Replacements in a minibinder against an SCP domain protein

The target was an SCP domain-containing protein from Alphaproteobacteria.

Target sequence: MTPPQDSRPSASVEVRLLDAHNAERRRVGAPPLVWSADLEVEARVWARELMATRRFAHDPRPHGHGENLWTGWGDRVWTPEEMVEDWTRQRTDYRPGVFPNVSRTGNWTAVGHYTQLIWSGTTHVGCAIEAREGQQLLACRYSPPGNVDGRRP

Starting binder: RELTLEVRALDDPDELAREIVRRVKAEFPDVDLDDDELLAAFRRPVAFLPPDGIFAIRLSEEDLRPLRRGGRRSRSRRPNFRFTDLRR

This is the structural model for those sequences.
């Protein structure tokens, strides 16, 4: 007789991040993303660099890939879903259109994480979460990159 | 209730931290906050931000509980908040 199965493993961070992306993409009719281990490695290297150098900035050499960043502070342990929600909540200002004319307020930077997340021409994503005392940092890389002037998300 | 602040990062992180404190206090005027502890809580995180970048800062009144003047001591005194950059 096997022991009770009351300690089933939770979904991995990779699965949770991918599912959070693909839930919103399904809602808007975009094809689902596929996870890329190569993009995950790129994201982890950059996240570790940001942590080591105490910076929060886009990679100046992202290898032609898109990038979304998030960082949180405090004693709370943020979930992958909460992190991605801070990107998807930008949809409240989103207006369908030709990038960069995709914001109801005229400022595409207020919706740029969201438009990358739903970008139909993007096929792959890879992310990493790094943590140290009091801080978590999420980086995601996207290929092909979104947020391309003259294209629709 | 949750506050979202759009801020332009400054060369001087102390100046940015003071601006954030001012805006947080304006949003939560009924909460008696310790100004020095609030400033100290934001000083290190904002020093991560490159100058001239634009960022969204998100937090709620509950996230400020460790910084309330006269509040109960907890195992941690670090408030919770998070940033997203508003450039891709």

Every structure and binding effect described here was predicted by computation, not measured.

Trial 1 made E6→D in the binder's first strand and A47→F in its second helix. The old residues only grazed target N107 and R54, respectively. Predicted affinity decreased sharply. D6 had no lasting contact, and F47 still only grazed R54. Elsewhere, binder L49, T84 and D85 each lost an interaction, so the replacements may have unsettled the interface indirectly.

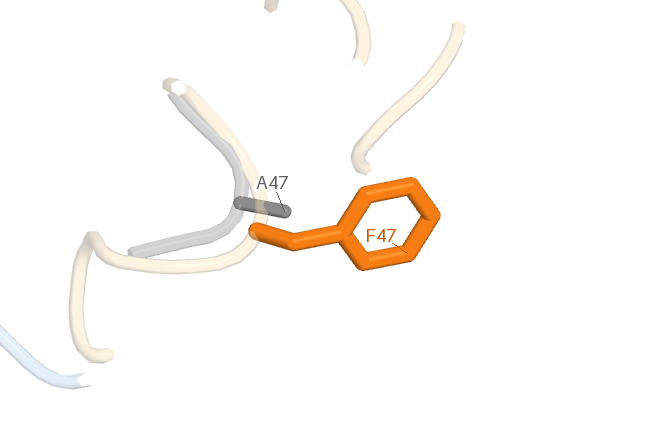
A47→F, with no target residue near enough to draw; close-ups show the old side chain in gray, the new in orange and target residues in blue. Only one of the repeated predictions is pictured each time, with dashes for its possible hydrogen bonds; some don't hold up in repeat predictions, and the text doesn't count them.

Trial 2 combined E6→R, at that same peripheral position, with F83→I in the third strand. F83 had rested against target F56, T71 and W73, with a backbone hydrogen bond to T71. The design ranked better and became the running best, carrying both replacements forward. I83 kept all but the W73 contact, while R6 brushed target A110. Isoleucine's preference for strands may have helped, though the two effects could not be separated.

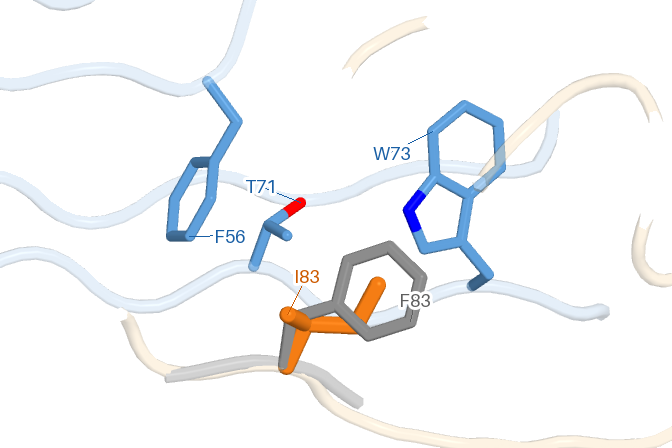
F83→I with target F56, T71 and W73.

Trial 3 made F81→Y and T84→S in the third strand. F81 lay against target W73 and paired with its backbone, and T84 leaned on target W70. By the model, this variant was much less likely to bind. Y81 kept the old contacts, but S84 only skimmed its neighbours. Losing threonine's methyl group may have loosened the strand, or the tyrosine hydroxyl may have fitted poorly.

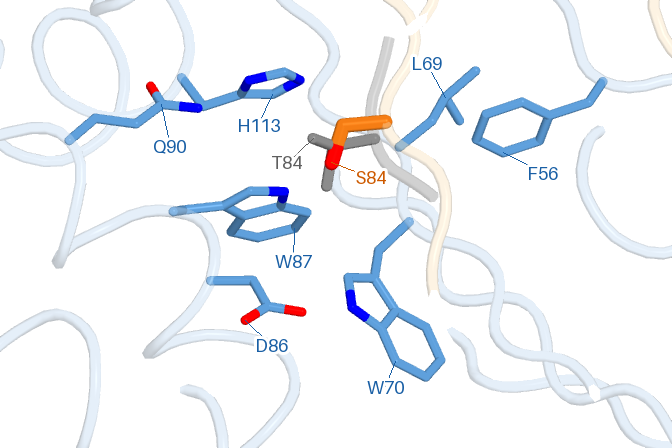
T84→S among target residues including F56, W70 and H113.

Trial 4 made R78→Q and P79→D in the loop before that strand. R78 formed a salt bridge with target D75, and P79 lightly touched target W73 and G74. The pair ranked far worse, and the model could not place the binder reliably. Removing a positive charge and adding a negative one near D75 was plausibly unfavourable, as was losing proline's rigidity.

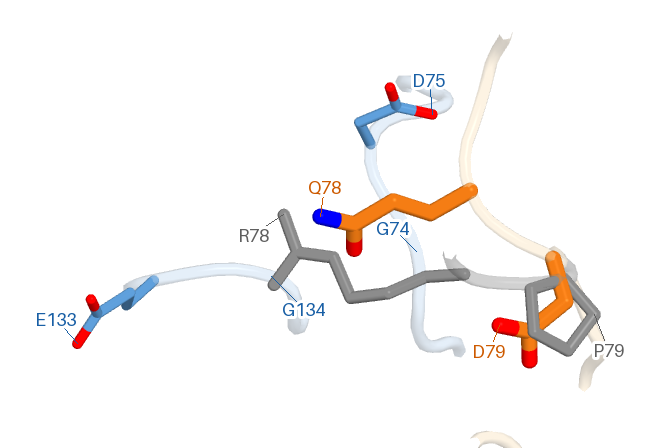
R78→Q and P79→D near target G74, D75 and E133.

Trial 5 tried F48→W in the second helix and I83→L. F48 contacted target R54, R55 and W73 and bonded to the backbone of F56, while I83 sat against target F56 and T71. Predicted affinity was essentially unchanged, and neither replacement was kept. W48 additionally reached target M51 and Q135, whereas L83 lost F56. Both may have been tolerated, or a gain may have offset a loss.

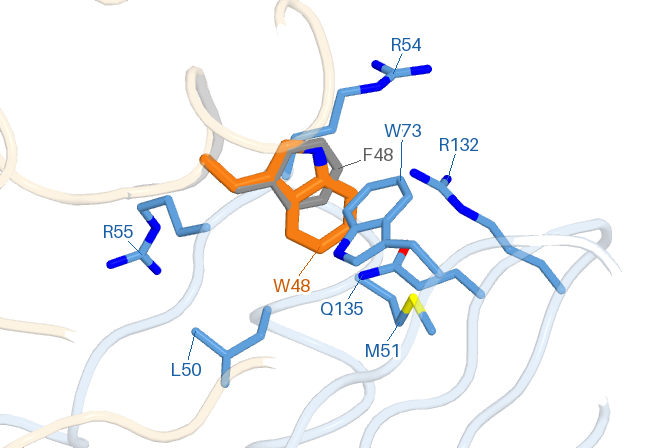
F48→W with target M51, R54, R55, W73 and Q135.

Trial 6 paired P79→N, at the proline bordering target W73 and G74, with D85→Y in the third strand. D85 hydrogen-bonded to target H58 and H113. The replacements were expected to reduce affinity greatly, and no dependable binding arrangement emerged. Tyrosine may have been too bulky between the histidines, or the loop may have needed its proline.

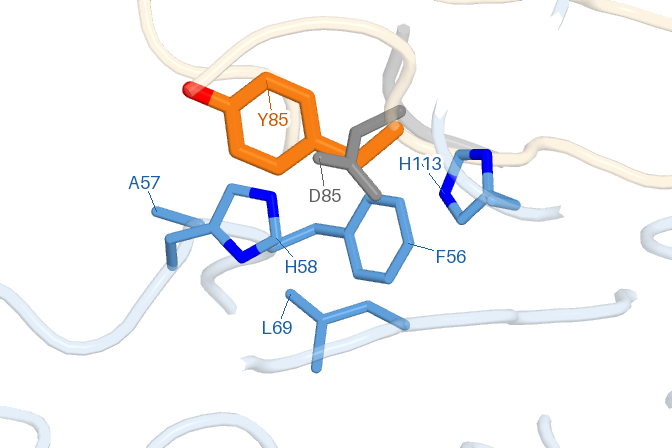
D85→Y with target F56, H58 and H113.

Trial 7 made E2→D in the first strand and D85→L. E2 held a salt bridge with target R89, and D85 bonded to the two target histidines. The design ranked worse. The shorter D2 no longer held R89. L85 traded the side-chain hydrogen bonds for contact with target F56, A57 and H58, keeping a backbone bond to H113. Either polar loss could have contributed.

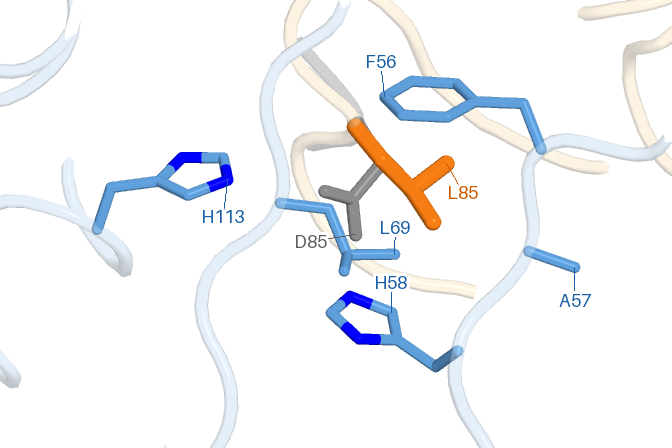
D85→L with target F56, A57, H58 and H113.

Trial 8 made L49→T, just after the second helix, and R88→K at the binder's C-terminus. L49 nestled against target F56, and R88 against target W108. A large decrease in predicted affinity followed. K88 still met W108, but T49 made no persistent contact. A small polar residue probably covered F56 less well than leucine, although the lysine may also have mattered.

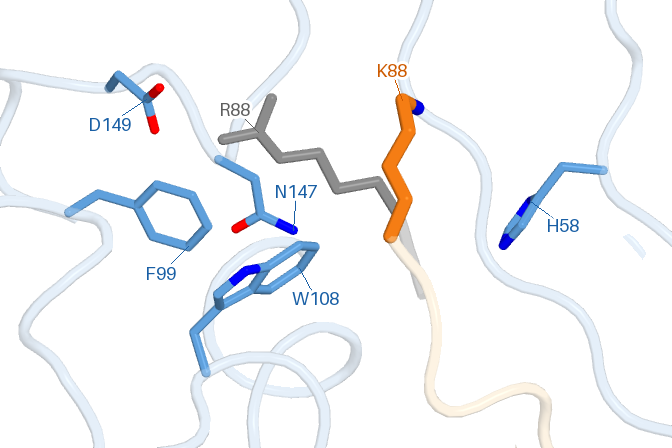
R88→K near target W108, N147 and D149.

Trial 9 combined I83→A with R87→Y in the tail. I83 contacted target F56 and T71, while R87 only brushed target H58. This design ranked far worse. Y87 settled against H58, but A83 retained only its backbone bond, and binder T84 lost target W70. Alanine was probably too small to support the strand's fit.

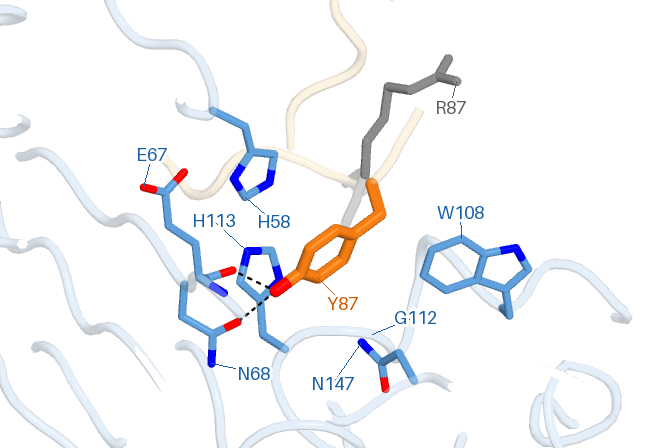
R87→Y near target H58, E67, N68 and W108.

Trial 10 made F55→A in the second strand and F81→H. These binder rings lay against target F56 and W73, respectively. The model judged binding much less likely and gave no trustworthy placement. Shrinking one ring to a methyl group and making the other polar probably weakened hydrophobic packing, perhaps within the binder too.

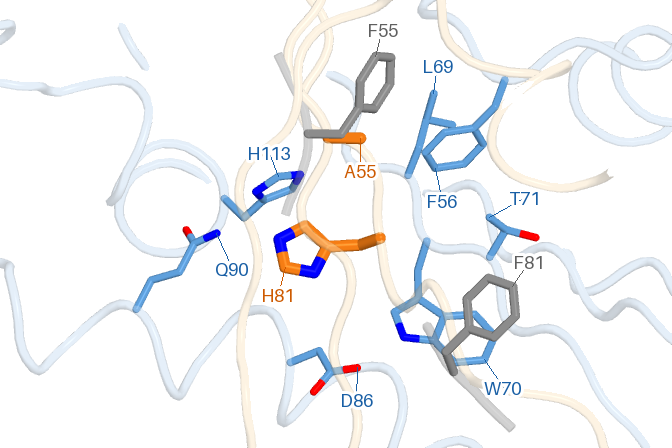
F81→H and F55→A laid onto the earlier design's pose, with target residues including F56, W70 and T71.

Trial 11 made F48→Q and, in the loop before the third strand, N80→S. F48 contacted target R54, R55 and W73. N80 bonded to the backbone of target D75 and R76 and rested on R76 and W78. Predicted affinity increased, and both replacements entered the running best. Q48 preserved those contacts and the backbone bond to target F56, adding a hydrogen bond to target Q135. S80 kept its hydrogen bonds with less packing. Glutamine may have suited this partly polar patch, or serine the loop.

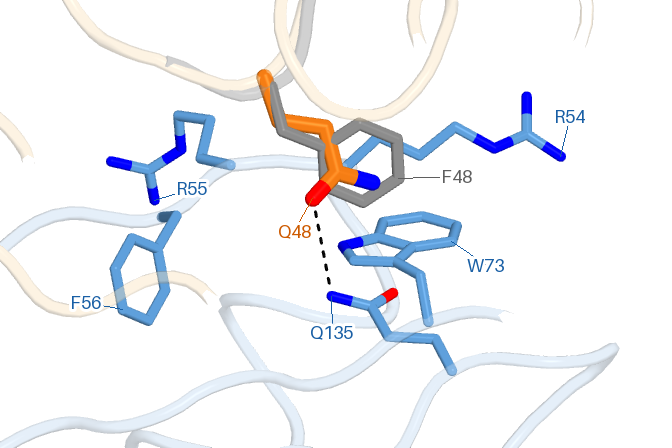
F48→Q with target R54, R55, F56, W73 and Q135.

Trial 12 made the loop replacements E62→K and L86→F. E62 had no regular target partner, and L86 touched target T109. The ranking hardly moved, so the running best stood. K62 also stayed clear of the target, while F86 added target A110. The extra contact apparently offered little.

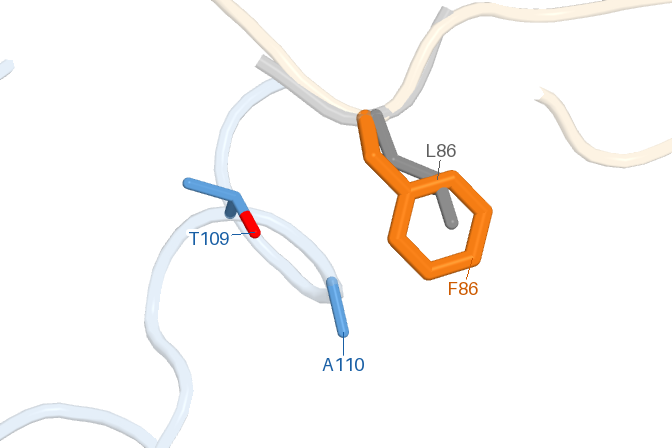
L86→F with target T109 and A110.

Trial 13 tried E2→S with R44→F in the second helix. E2 paired with target R89, while R44 sat near the like-charged target R54. The variant was about as likely to bind, by the model, and was not retained. F44 lay against target R54 and W73, but the R89 salt bridge and binder Q48's bond to target Q135 disappeared. Relieved repulsion may have balanced these losses, or none may have mattered much.

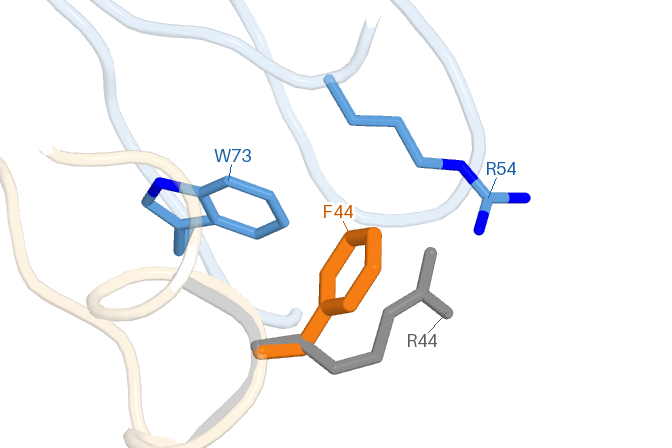
R44→F with target R54 and W73.

Trial 14 made L49→I and, in the second strand, R58→Y. L49 covered target F56, and R58 lay against target R89 despite their shared charge. The pair was expected to reduce affinity. Y58 contacted target D86 and R89 without that repulsion, but I49 scarcely reached F56. As with threonine earlier, branching near the backbone may have suited position 49 poorly.

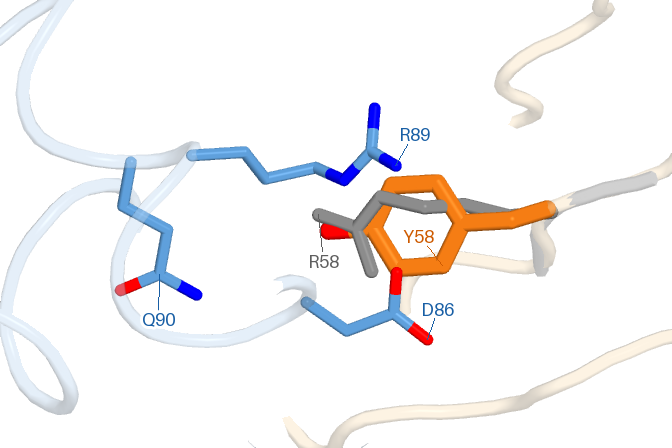
R58→Y with target D86, R89 and Q90.

Trial 15 combined F81→Y and I83→H, where the old residues met target W73 and target F56 and T71, respectively. It ranked far worse. Both new residues kept those contacts and their backbone bonds, so contacts alone gave little explanation, although binder S80 lost its bond to target D75. Added polarity on this hydrophobic face was a possible cause.

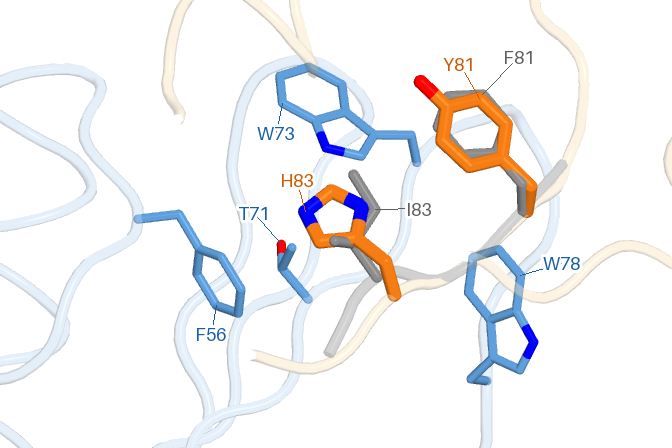
I83→H and F81→Y with target F56, T71, W73 and W78.

Trial 16 brought together R58→Y and D85→L, replacing the arginine beside target R89 and the aspartate bonded to target H58 and H113. Predicted affinity stayed about level, leaving the running best in place. Y58 again met target D86 and R89, and L85 met target F56, A57 and H58. This suggested that D85's side-chain bonds were replaceable here, and that L49→I had been the costlier part of trial 14.

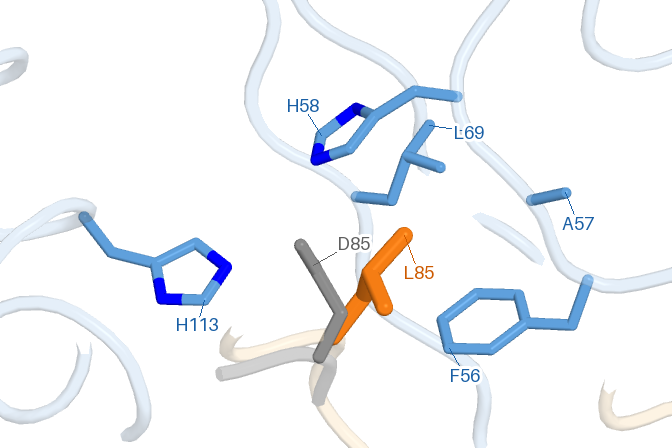
D85→L beside target F56, A57, H58 and H113.

Trial 17 made F55→L and R87→K. F55 rested on target F56. In the running best, R87 hydrogen-bonded to target N68 and the backbone of E67, and lay against W108. Predicted affinity decreased steeply. L55 lost its hold on F56, and K87 kept only W108. Leucine's shorter reach and lysine's more limited hydrogen bonding were both plausible causes.

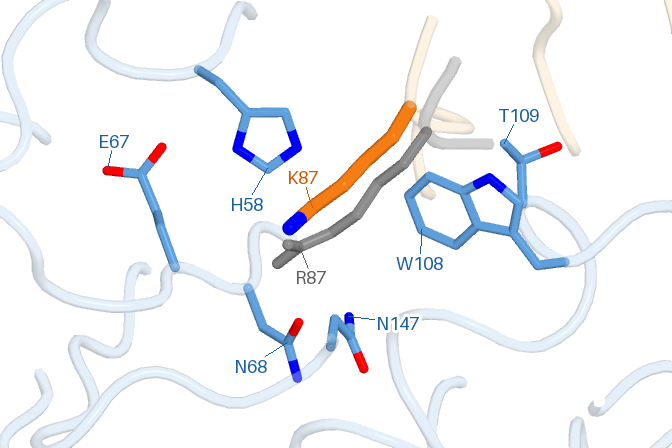
R87→K with target E67, N68 and W108.

The best design overall came from trial 11 and carried E6→R, F48→Q, N80→S and F83→I. It ranked far better than the start, with a confidently predicted interface.

Final binder: RELTLRVRALDDPDELAREIVRRVKAEFPDVDLDDDELLAAFRRPVAQLPPDGIFAIRLSEEDLRPLRRGGRRSRSRRPSFRITDLRR

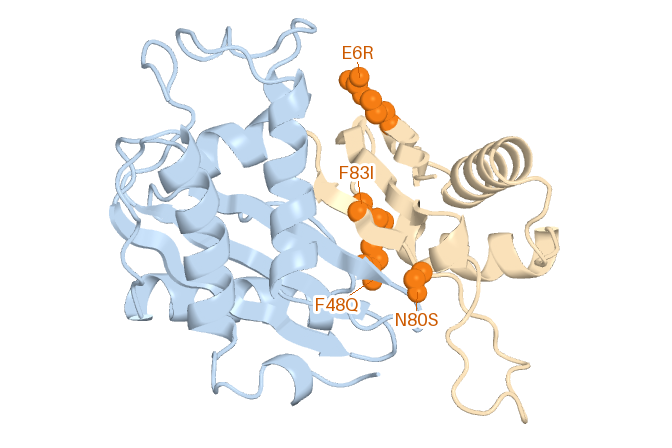
The final complex, with the target in pale blue, the binder in pale orange and side chains that differ from the start as orange spheres.

Because replacements came in pairs, preferences at single positions remained inferences. The predictions favored a binder strand pairing with the backbone of target T71 and W73, with phenylalanine at binder position 81 and a sizeable hydrophobic residue such as isoleucine at 83. Binder L49 and F55 covered target F56, while T84 and R82 met target W70, with R82 also forming a salt bridge to target D86.

Around that core, the favored design used polar side chains: glutamine at 48 toward target Q135, serine at 80 toward the backbone of target D75 and R76, and arginine at 87 toward target E67 and N68. Aspartate at 85 bonded to target H58 and H113, though leucine was tolerated in one pairing.

The predictions argued against smaller or differently branched residues at binder positions 49 and 55, tyrosine or histidine at 81, alanine or histidine at 83, and replacing P79. Larger aromatic residues at 48 and 86 added contacts, but in designs with no net increase in predicted affinity.